The target is a DUF6702 family protein from Rheinheimera, or possibly one domain of it. The site is a stretch of β-strands that mixes hydrophobic and charged side chains, with a loop alongside. The binder is a nanobody of 116 residues.

Target sequence: MRWIFAFVFSLLPLASQAHQLNAAVTTVLFNPRSGQLEIMHKFFVHDAEHALRHLRKEAGAAHQHGAVDLLQNEHNRMQFADYVTTEFELQWLFAEGTKPVSLTLLGAEVDGNNLWVYQEASPDTSAIGLKIRQNSLHQFWAKQVNLVNVEKDGKVRSLEFRKGQSWQQLLF

Starting nanobody: QVQLVESGGGLVQPGGRLRLSCAASGFTSSILEMQWYRQSPGTERELVAAIRRLPGRTDYGDSVKGRFTISRDNAKTTVYLEMNSLKPEDTATYYCSARDRIGYYWGRGTQVTVSS

Modelled complex:
């Protein structure tokens, strides 16, 4: 008995999925040279400015330093960075229990069309993994995808966070 | 193309001082961190000092703390290593290194010799 496999090559329309431009990338780097856990968040500048405008409206801060321009205004950059700090959390995983990672906000900068937010922490060498939450911009964009790349010992492990997804974990 | 050029090495007596410079050029992405490493014959490279651009944090190897100071210029394209109270154990080739968002880069090194 012969099976005849007929396949239809279907070009799915990518146009509807191409409008899914709301994305962010977070890198969590275990840097052996500095001895630090280093975090870099990349956002589109336009998305960050839009979010900051909404955050100010919700807080009733219409008079706060005029426009939300991120390129020329450090205060605006730091205000968005503070928002990111509330939406991104890490916990160390141990064989028994967890411990919050104490993240220090280092600053933020615009480079081309991207806003970069920087954080750091001291690593815990006894940890067996991380619990991660990255909710940034989910309150504004239902289709926002937050990619988190954890780089350790030359290896990269990745997690995606979509609206409605909370804590995820990975083991080292 | 990316270049890191070290200068300021030389021969100095114990207890002496030197200032190393490292000029960075050709980077197309922001430099996040600049570092000094050293290597003596028969040893592995060791971190001497590092400076991060944000917020300008510095870190030092244990053997040089209190004697060496890393700094950068206002344009943040040149990093310096001020070396005081030099000892024969500080004799090494000193390498500048930089990290951007893409990768790590090394200079060719400059020789520091501390001898009487």
């Amino acid at each position: 008995m012969r099976w005849i496999f007929a396949f239809v090559f279907s070009l799915l329309p990518l146009a509807s999925q191409a409008h899914q431009l709301n994305a962010a990338v977070t890198t969590v780097l275990f840097n052996p040279r500095s001895g630090q856990l280093e975090i870099m968040h990349k956002f589109f500048v336009h998305d960050a400015e839009h979010a900051l405008r909404h955050l100010r409206k919700e807080a009733g801060a219409a008079h706060q330093h005029g426009a939300v321009d991120l390129l020329q205004n450090e205060h605006n950059r730091m205000q968005f960075a503070d928002y990111v700090t509330t939406e991104f959390e890490l916990q160390w995983l141990f064989a028994e229990g967890t411990k919050p990672v104490s993240l220090t906000l280092l600053g933020a900068e615009v480079d081309g069309n991207n806003l970069w937010v920087y954080q750091e922490a001291s690593p815990d060498t006894s940890a067996i993994g991380l619990k991660i939450r990255q909710n940034s911009l989910h309150q504004f964009w239902a289709k926002q995808v937050n990619l988190v790349n954890v780089e350790k010992d030359g290896k990269v492990r990745s997690l995606e966070f979509r609206k409605g997804q909370s804590w995820q974990q990975l083991l080292f | 193309q990316v270049q890191l050029v070290e200068s300021g090495g030389g021969l100095v007596q114990p207890g002496g001082r030197l200032r190393l410079s490292c000029a960075a050029s050709g980077f197309t992405s922001s430099i996040l961190e600049m570092q000094w490493y050293r290597q003596s014959p028969g040893t592995e490279r060791e971190l001497v000092a590092a400076i991060r651009r944000l917020p300008g944090r510095t870190d030092y190897g244990d053997s040089v703390k209190g004697r060496f100071t890393i700094s950068r210029d206002n344009a943040k394209t040149t990093v310096y290593l001020e070396m005081n109270s030099l000892k024969p154990e500080d004799t090494a080739t000193y390498y500048c290194s930089a990290r951007d968002r893409i990768g790590y880069y090394w200079g060719r090194g400059t020789q520091v010799t501390v001898s009487s």

Residues are numbered sequentially along each chain, with no antibody numbering scheme. All structures and effects described here come from computation, not experiment.

In the starting model, the nanobody's Arg52, Arg53, Arg57, Arg99 and Arg101 form salt bridges with the target's acidic Glu38, Glu109, Asp111 and Glu120. The binder's Leu32 and Leu54 rest against target Tyr118, and several of its residues gather around the target's loop residue Arg33. Each variant is compared with the parent, the best design up to that point.

## Variant 1: E33Q + P55A

The predicted interaction between the target and the E33Q + P55A variant suffers. In the parent, binder Glu33 in CDR1 sits near the like charge of target Glu38, and Pro55 in CDR2 lies against target Leu106. Glutamine should ease the repulsion, while alanine gives up proline's rigidity and some surface. The variant cannot be placed reliably on the target, and the two effects cannot be separated.

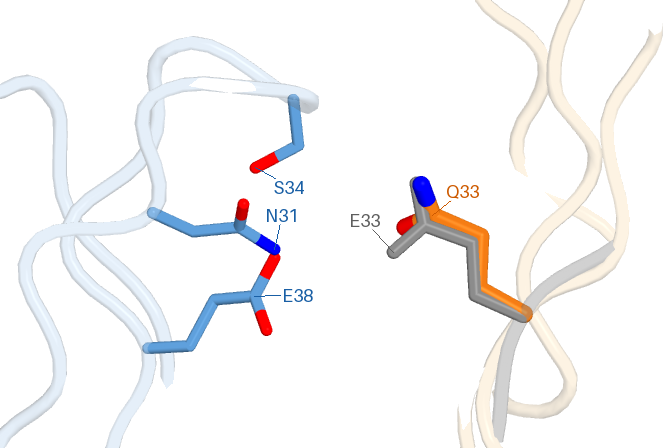
E33Q overlaid on the parent's pose near target Asn31, Ser34 and Glu38, with the old side chain gray, the new one orange and target residues blue. Only one of the repeated predictions is pictured each time, with dashes for its possible hydrogen bonds; the text goes by what most predictions agree on, which may be fewer bonds.

## Variant 2: R52P + R99F

With R52P + R99F, predicted binding moves sharply upward. Binder Arg52 in CDR2 and Arg99 in CDR3 give up salt bridges to target Glu120 and Glu38, respectively. Pro52 only grazes the target, while Phe99 settles against target Pro32, a natural partner for an aromatic ring.

The whole nanobody shifts. Its Leu32 moves from target Tyr118 to Met40, its Glu33 gains a hydrogen bond to target Asn31, and its Gln35 and Ser97 lose theirs to target Arg33. The gain may lie in this new fit, and neither mutation can take sole credit. This variant becomes the parent.

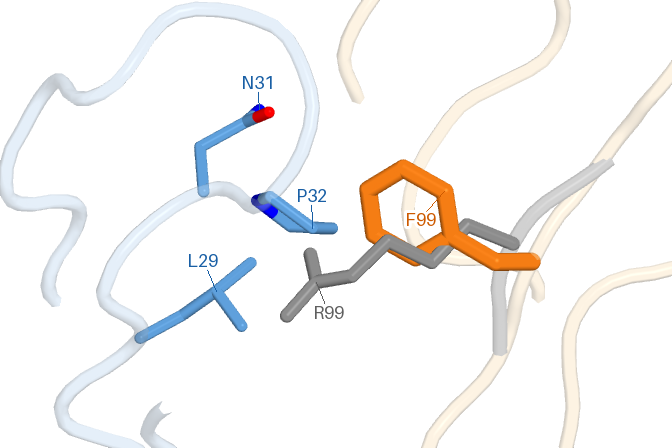
R99F near target Leu29, Asn31 and Pro32, with the old binder overlaid on the new pose.

## Variant 3: P52I

In the presence of P52I, modelled binding appears greatly diminished, and no dependable pose emerges. Binder Pro52 only brushes target Arg33 and Glu38, so lost contacts explain little. Proline may instead hold CDR2 in a useful shape, or the branched isoleucine may crowd the interface.

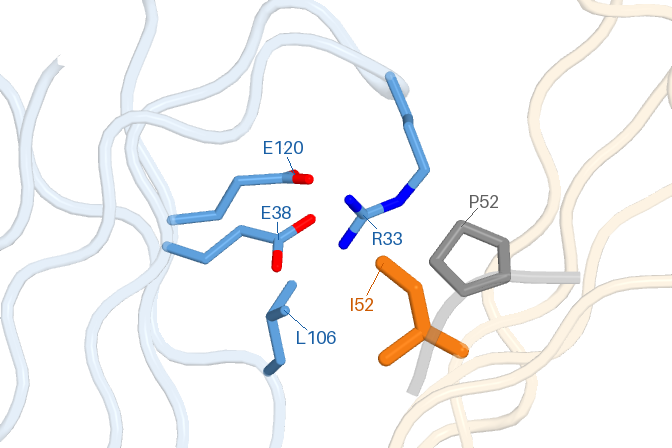
P52I with target Arg33, Glu38, Leu106 and Glu120.

## Variant 4: R53M

R53M is predicted to weaken binding severely. In the parent, Arg53 of CDR2 lies against target Met40, Trp116 and Tyr118, hydrogen-bonds to Tyr118, and forms salt bridges with Glu109 and Asp111. Methionine offers a long nonpolar chain but cannot replace those polar interactions, which probably explains why the variant finds no clear pose.

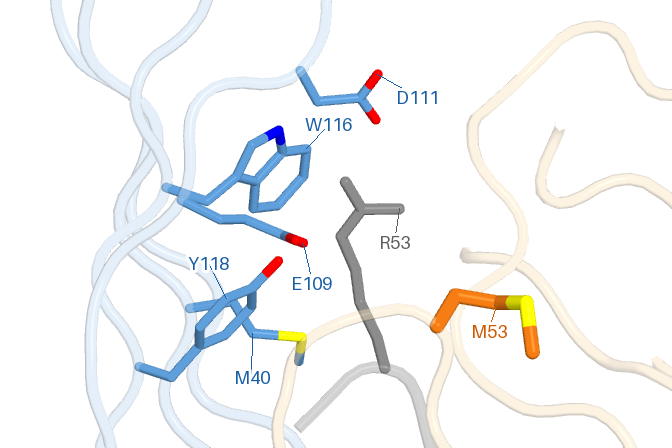
R53M overlaid on the parent's pose among target Met40, Glu109, Asp111, Trp116 and Tyr118.

## Variant 5: D59N

If D59N is made, predicted binding is much poorer. Binder Asp59 in CDR2 forms a salt bridge with target Arg33, whereas the neutral Asn59 only skims Arg33 and Ser34. Elsewhere, binder Arg53 loses its Met40 contact and its hydrogen bond to Tyr118, and Phe99 leaves target Pro32. The two side chains are nearly the same shape, so the charge seems to help anchor the wider interface.

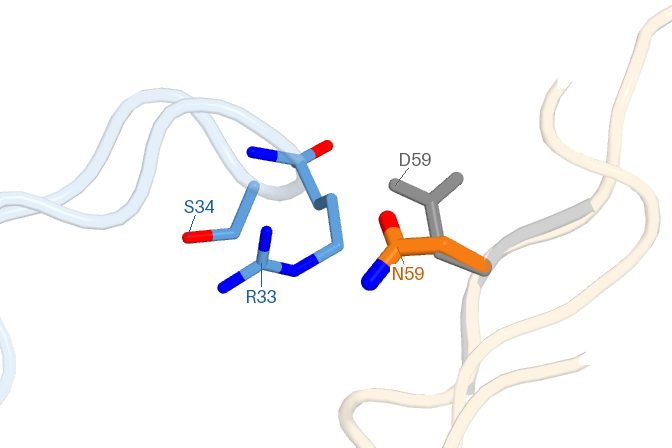
D59N beside target Arg33 and Ser34, with the old binder overlaid on the new pose.

## Variant 6: L54F

L54F, within CDR2, strongly disfavors binding in the prediction. Binder Leu54 nestles among target Glu38, Met40, Leu106 and Tyr118. Phenylalanine is also hydrophobic, yet it yields no trustworthy pose, suggesting that this spot suits leucine's shape better than a large, flat ring.

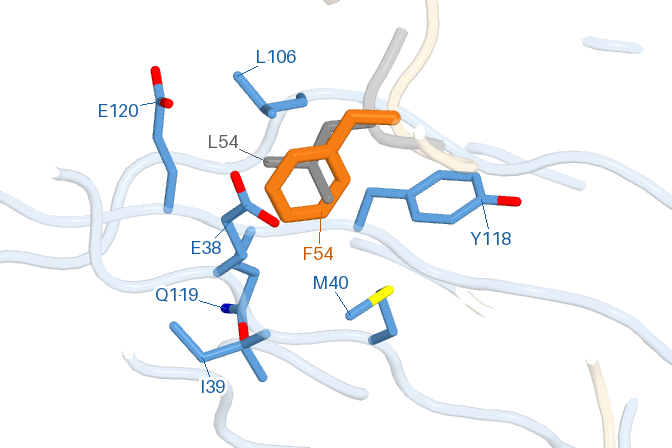
L54F among target residues including Glu38, Met40, Leu106 and Tyr118.

## Variant 7: P52A

The computed interaction with the P52A variant suffers badly, and its placement becomes uncertain. Alanine is small, so crowding near target Arg33 and Glu38 is an unlikely cause. Taken with the isoleucine result, this points to the backbone constraint of binder Pro52 as the useful feature.

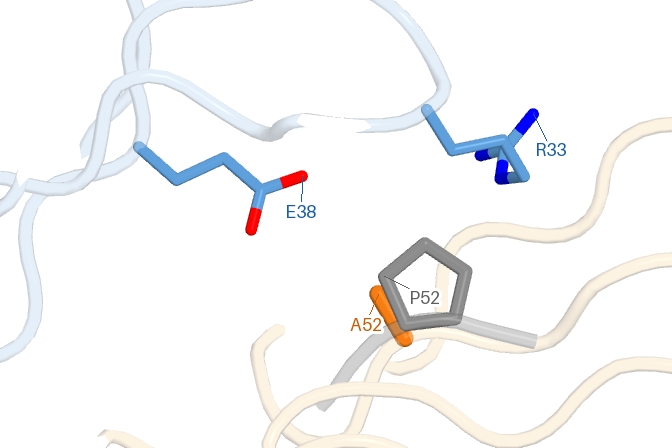
P52A overlaid on the parent's pose near target Arg33 and Glu38.

## Variant 8: R53N + L54V

For R53N + L54V, predicted binding heads steeply downward, with no reliable pose. Both CDR2 side chains get shorter. Asparagine lacks the charge and reach that binder Arg53 brings to target Glu109 and Asp111, and valine would cover less of the Met40, Leu106 and Tyr118 surface than Leu54 does. Either could be responsible.

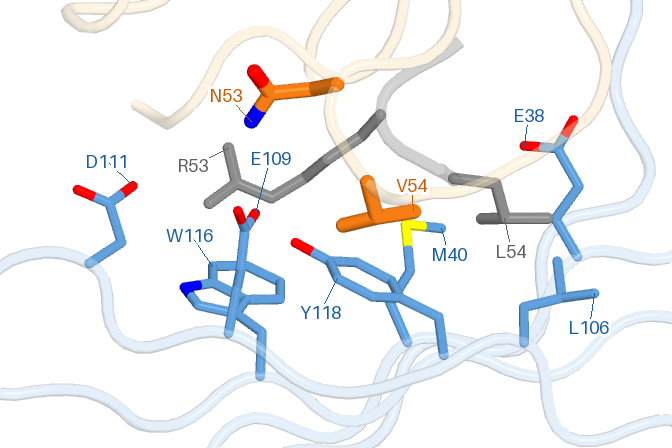
R53N + L54V overlaid on the parent's pose near target Met40, Leu106, Glu109, Asp111 and Tyr118.

## Variant 9: R53Q + F99R

With R53Q + F99R present, modelled binding appears much diminished. Glutamine cannot keep binder Arg53's salt bridges, and restoring Arg99 removes the ring that lies against target Pro32. The model finds no convincing arrangement. Since replacing Arg53 alone is already costly, this says little about position 99.

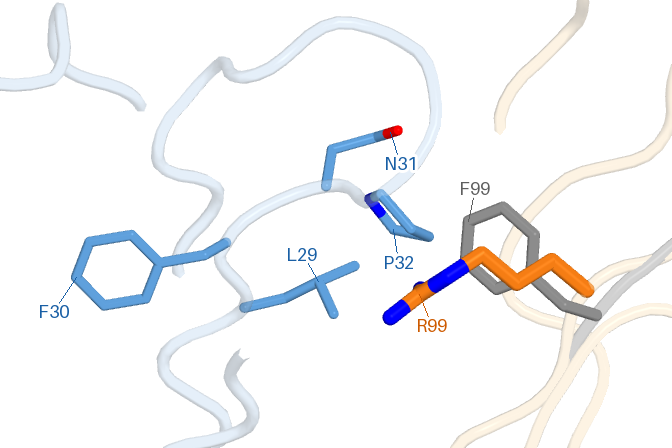
F99R overlaid on the parent's pose near target Leu29, Phe30, Asn31 and Pro32.

## Variant 10: Y104W

Y104W strengthens predicted binding. Binder Tyr104 in CDR3 has no consistent contact with the target in the parent, but Trp104 lies against target Pro32 and Arg33. The larger indole apparently bridges the gap, offering a broad face suited to both proline and arginine. This variant becomes the parent.

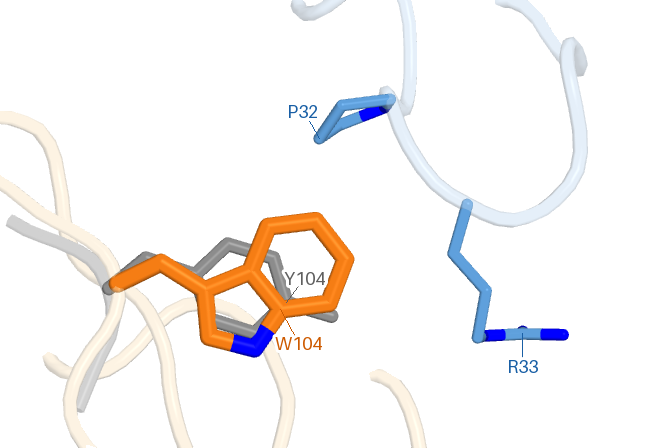
Y104W beside target Pro32 and Arg33.

## Variant 11: Q35W + L54N

If Q35W + L54N is made, the model expects far poorer binding and settles on no firm pose. Binder Gln35 in CDR1 has only a glancing contact with target Arg33, and tryptophan adds considerable bulk there. Asn54 would put a polar amide against the largely hydrophobic patch that Leu54 occupies. Both are plausible causes.

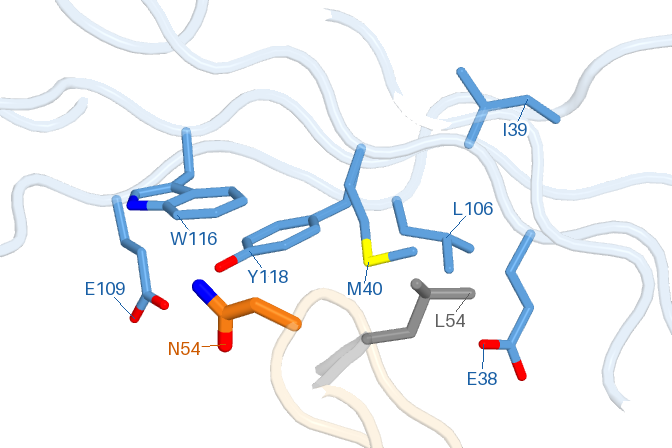
L54N overlaid on the parent's pose near target Glu38, Met40, Leu106 and Tyr118.

## Variant 12: P52R + D100G

P52R + D100G, in CDR2 and CDR3, heavily disfavors predicted binding. Where binder Pro52 hardly meets the target, Arg52 forms salt bridges with target Glu38 and Glu120. Position 100 makes no lasting contact as either aspartate or glycine.

The pose shifts, bringing binder Phe99 to target Leu29 and Arg101 to Met40 and Trp116. Meanwhile, binder Glu33 loses its hydrogen bond to Asn31, Ala50 leaves target Arg33, and Arg53 leaves Met40. New salt bridges evidently do not guarantee a better fit. The result agrees with a structural role for Pro52, although Gly100 may also loosen CDR3.

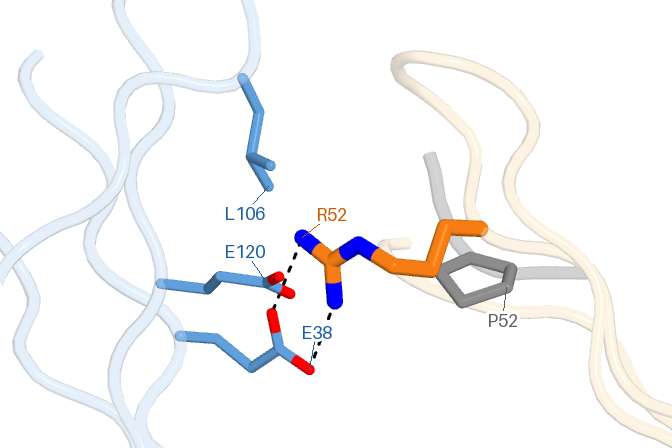
P52R near target Glu38, Leu106 and Glu120, with the old binder overlaid on the new pose.

## Variant 13: R101V

The predicted interaction with the R101V variant is essentially unaffected. Binder Arg101 in CDR3 rests against target Glu151 without a salt bridge, and valine keeps that contact. Neither length nor charge seems important here in the current pose. The parent keeps Arg101.

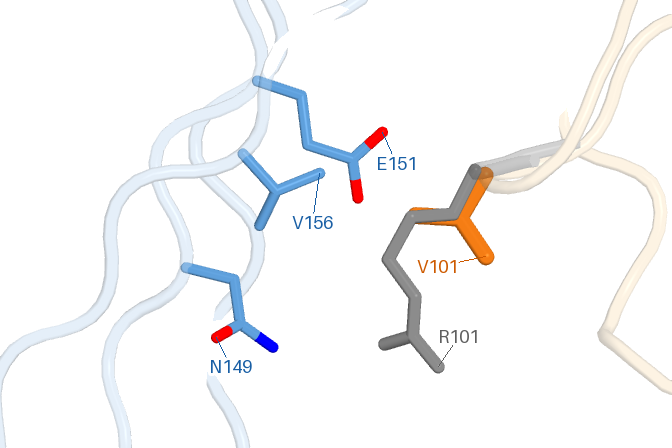
R101V with target Asn149, Glu151 and Val156.

## Variant 14: S30D

With S30D, predicted binding goes up. Binder Ser30 in CDR1 only just reaches target Trp116. Aspartate sits more fully against that ring and adds a salt bridge to target Lys42, while binder Pro55 gains contact with Leu106. Pairing with the lysine is the likeliest source of the gain, and this variant becomes the parent.

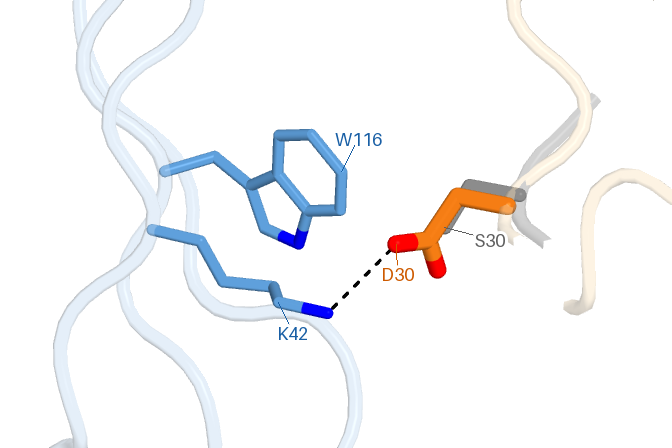
S30D beside target Lys42 and Trp116.

## Variant 15: D59N

In the presence of D59N, now on a parent carrying Asp30 and Trp104, modelled binding appears sharply diminished. Binder Asp59 still pairs with target Arg33 in this parent, and the neutral amide leaves the nanobody without a credible pose. The contacts added since the earlier attempt do not seem to compensate for that salt bridge.

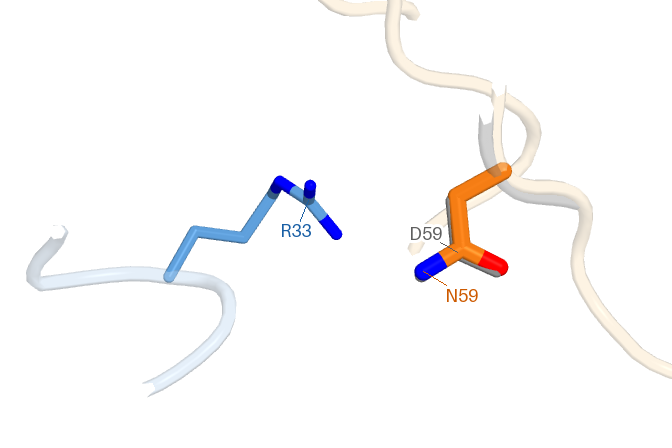
D59N overlaid on the parent's pose beside target Arg33.

## Variant 16: L32D

L32D greatly weakens computed binding, and the pose becomes unreliable. Binder Leu32 in CDR1 sits against target Leu29 and Met40. Aspartate would remove that hydrophobic contact and press a charge against nonpolar side chains, probably at a high cost in lost hydration.

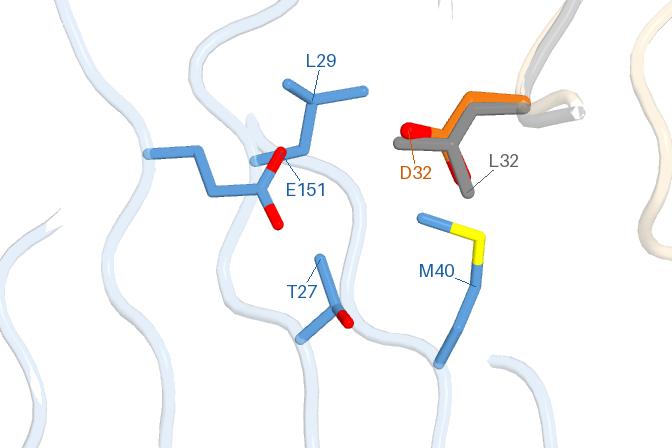
L32D overlaid on the parent's pose near target Thr27, Leu29, Met40 and Glu151.

## Variant 17: R53I + W104V

If R53I + W104V is made, binding is predicted to be much poorer, with no well-defined pose. Isoleucine cannot reproduce binder Arg53's salt bridge to target Asp111 or its hydrogen bond to Tyr118. Valine lacks the broad surface that Trp104 presents to target Pro32 and Arg33. Both losses may contribute.

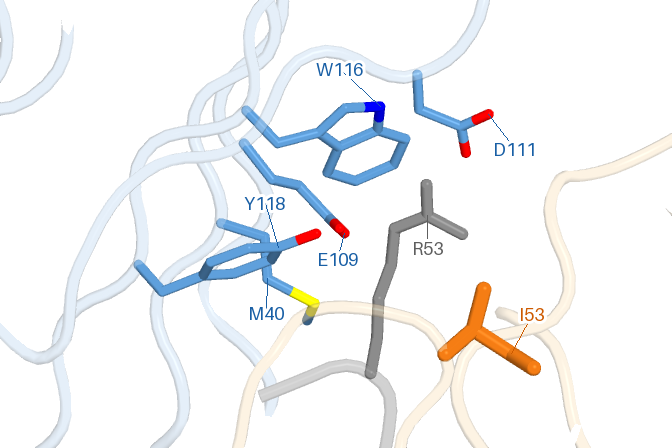
R53I overlaid on the parent's pose among target Met40, Glu109, Asp111, Trp116 and Tyr118.

## Variant 18: R53N + R101L

R53N + R101L, in CDR2 and CDR3, strongly disfavors binding in the model. Binder Asn53 keeps none of arginine's contacts with target Met40, Asp111, Trp116 and Tyr118. Leu101 lies against target Glu151, Gly154 and Val156, an area the parent's Arg101 only grazes. Given the results for R53M and R101V, position 53 is the more likely cause.

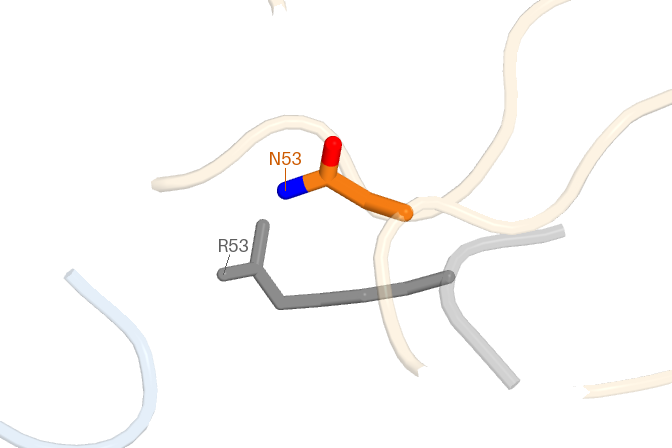
R53N with the old binder overlaid on the new pose, and no target residue close enough to be drawn.

## What this target wants from a binder

The best design is variant 14, which carries S30D + R52P + R99F + Y104W. It is predicted to bind far better than the starting nanobody, and its modelled interface is well defined.

Final nanobody: QVQLVESGGGLVQPGGRLRLSCAASGFTSDILEMQWYRQSPGTERELVAAIPRLPGRTDYGDSVKGRFTISRDNAKTTVYLEMNSLKPEDTATYYCSAFDRIGWYWGRGTQVTVSS

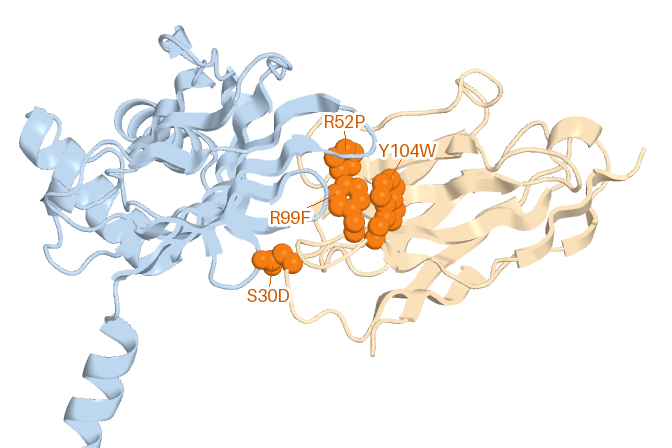
The final complex, with the target pale blue, the binder pale orange and the side chains that differ from the start as orange spheres.

On the target's strands, the predictions favor hydrophobic contact bordered by matched charges. Binder Leu32 covers target Leu29 and Met40, while Leu54 and Pro55 meet Leu106 and Tyr118. Arginine suits binder position 53, apparently because it can lie along Met40, Trp116 and Tyr118 while pairing with Asp111. An aspartate at position 30 is favored opposite target Lys42. Binder Arg57 and Lys76 also pair with target Glu120 and Glu109, though neither is tested by mutation.

At the target's loop, the predictions favor a negative charge and aromatic rings. Binder Asp59 pairs with target Arg33, as does the binder's Glu33. Trp104 covers target Pro32 and Arg33, and Phe99 joins it at Pro32, although its own contribution is never isolated. Proline is preferred at binder position 52, probably for loop shape, while position 101 tolerates valine.

The changes to avoid, according to these predictions, are replacing Arg53 or Pro52, neutralizing Asp59, putting an acid at binder position 32, and swapping Leu54 for a bulky ring. Extra salt bridges are not expected to help when they come at the expense of the overall fit.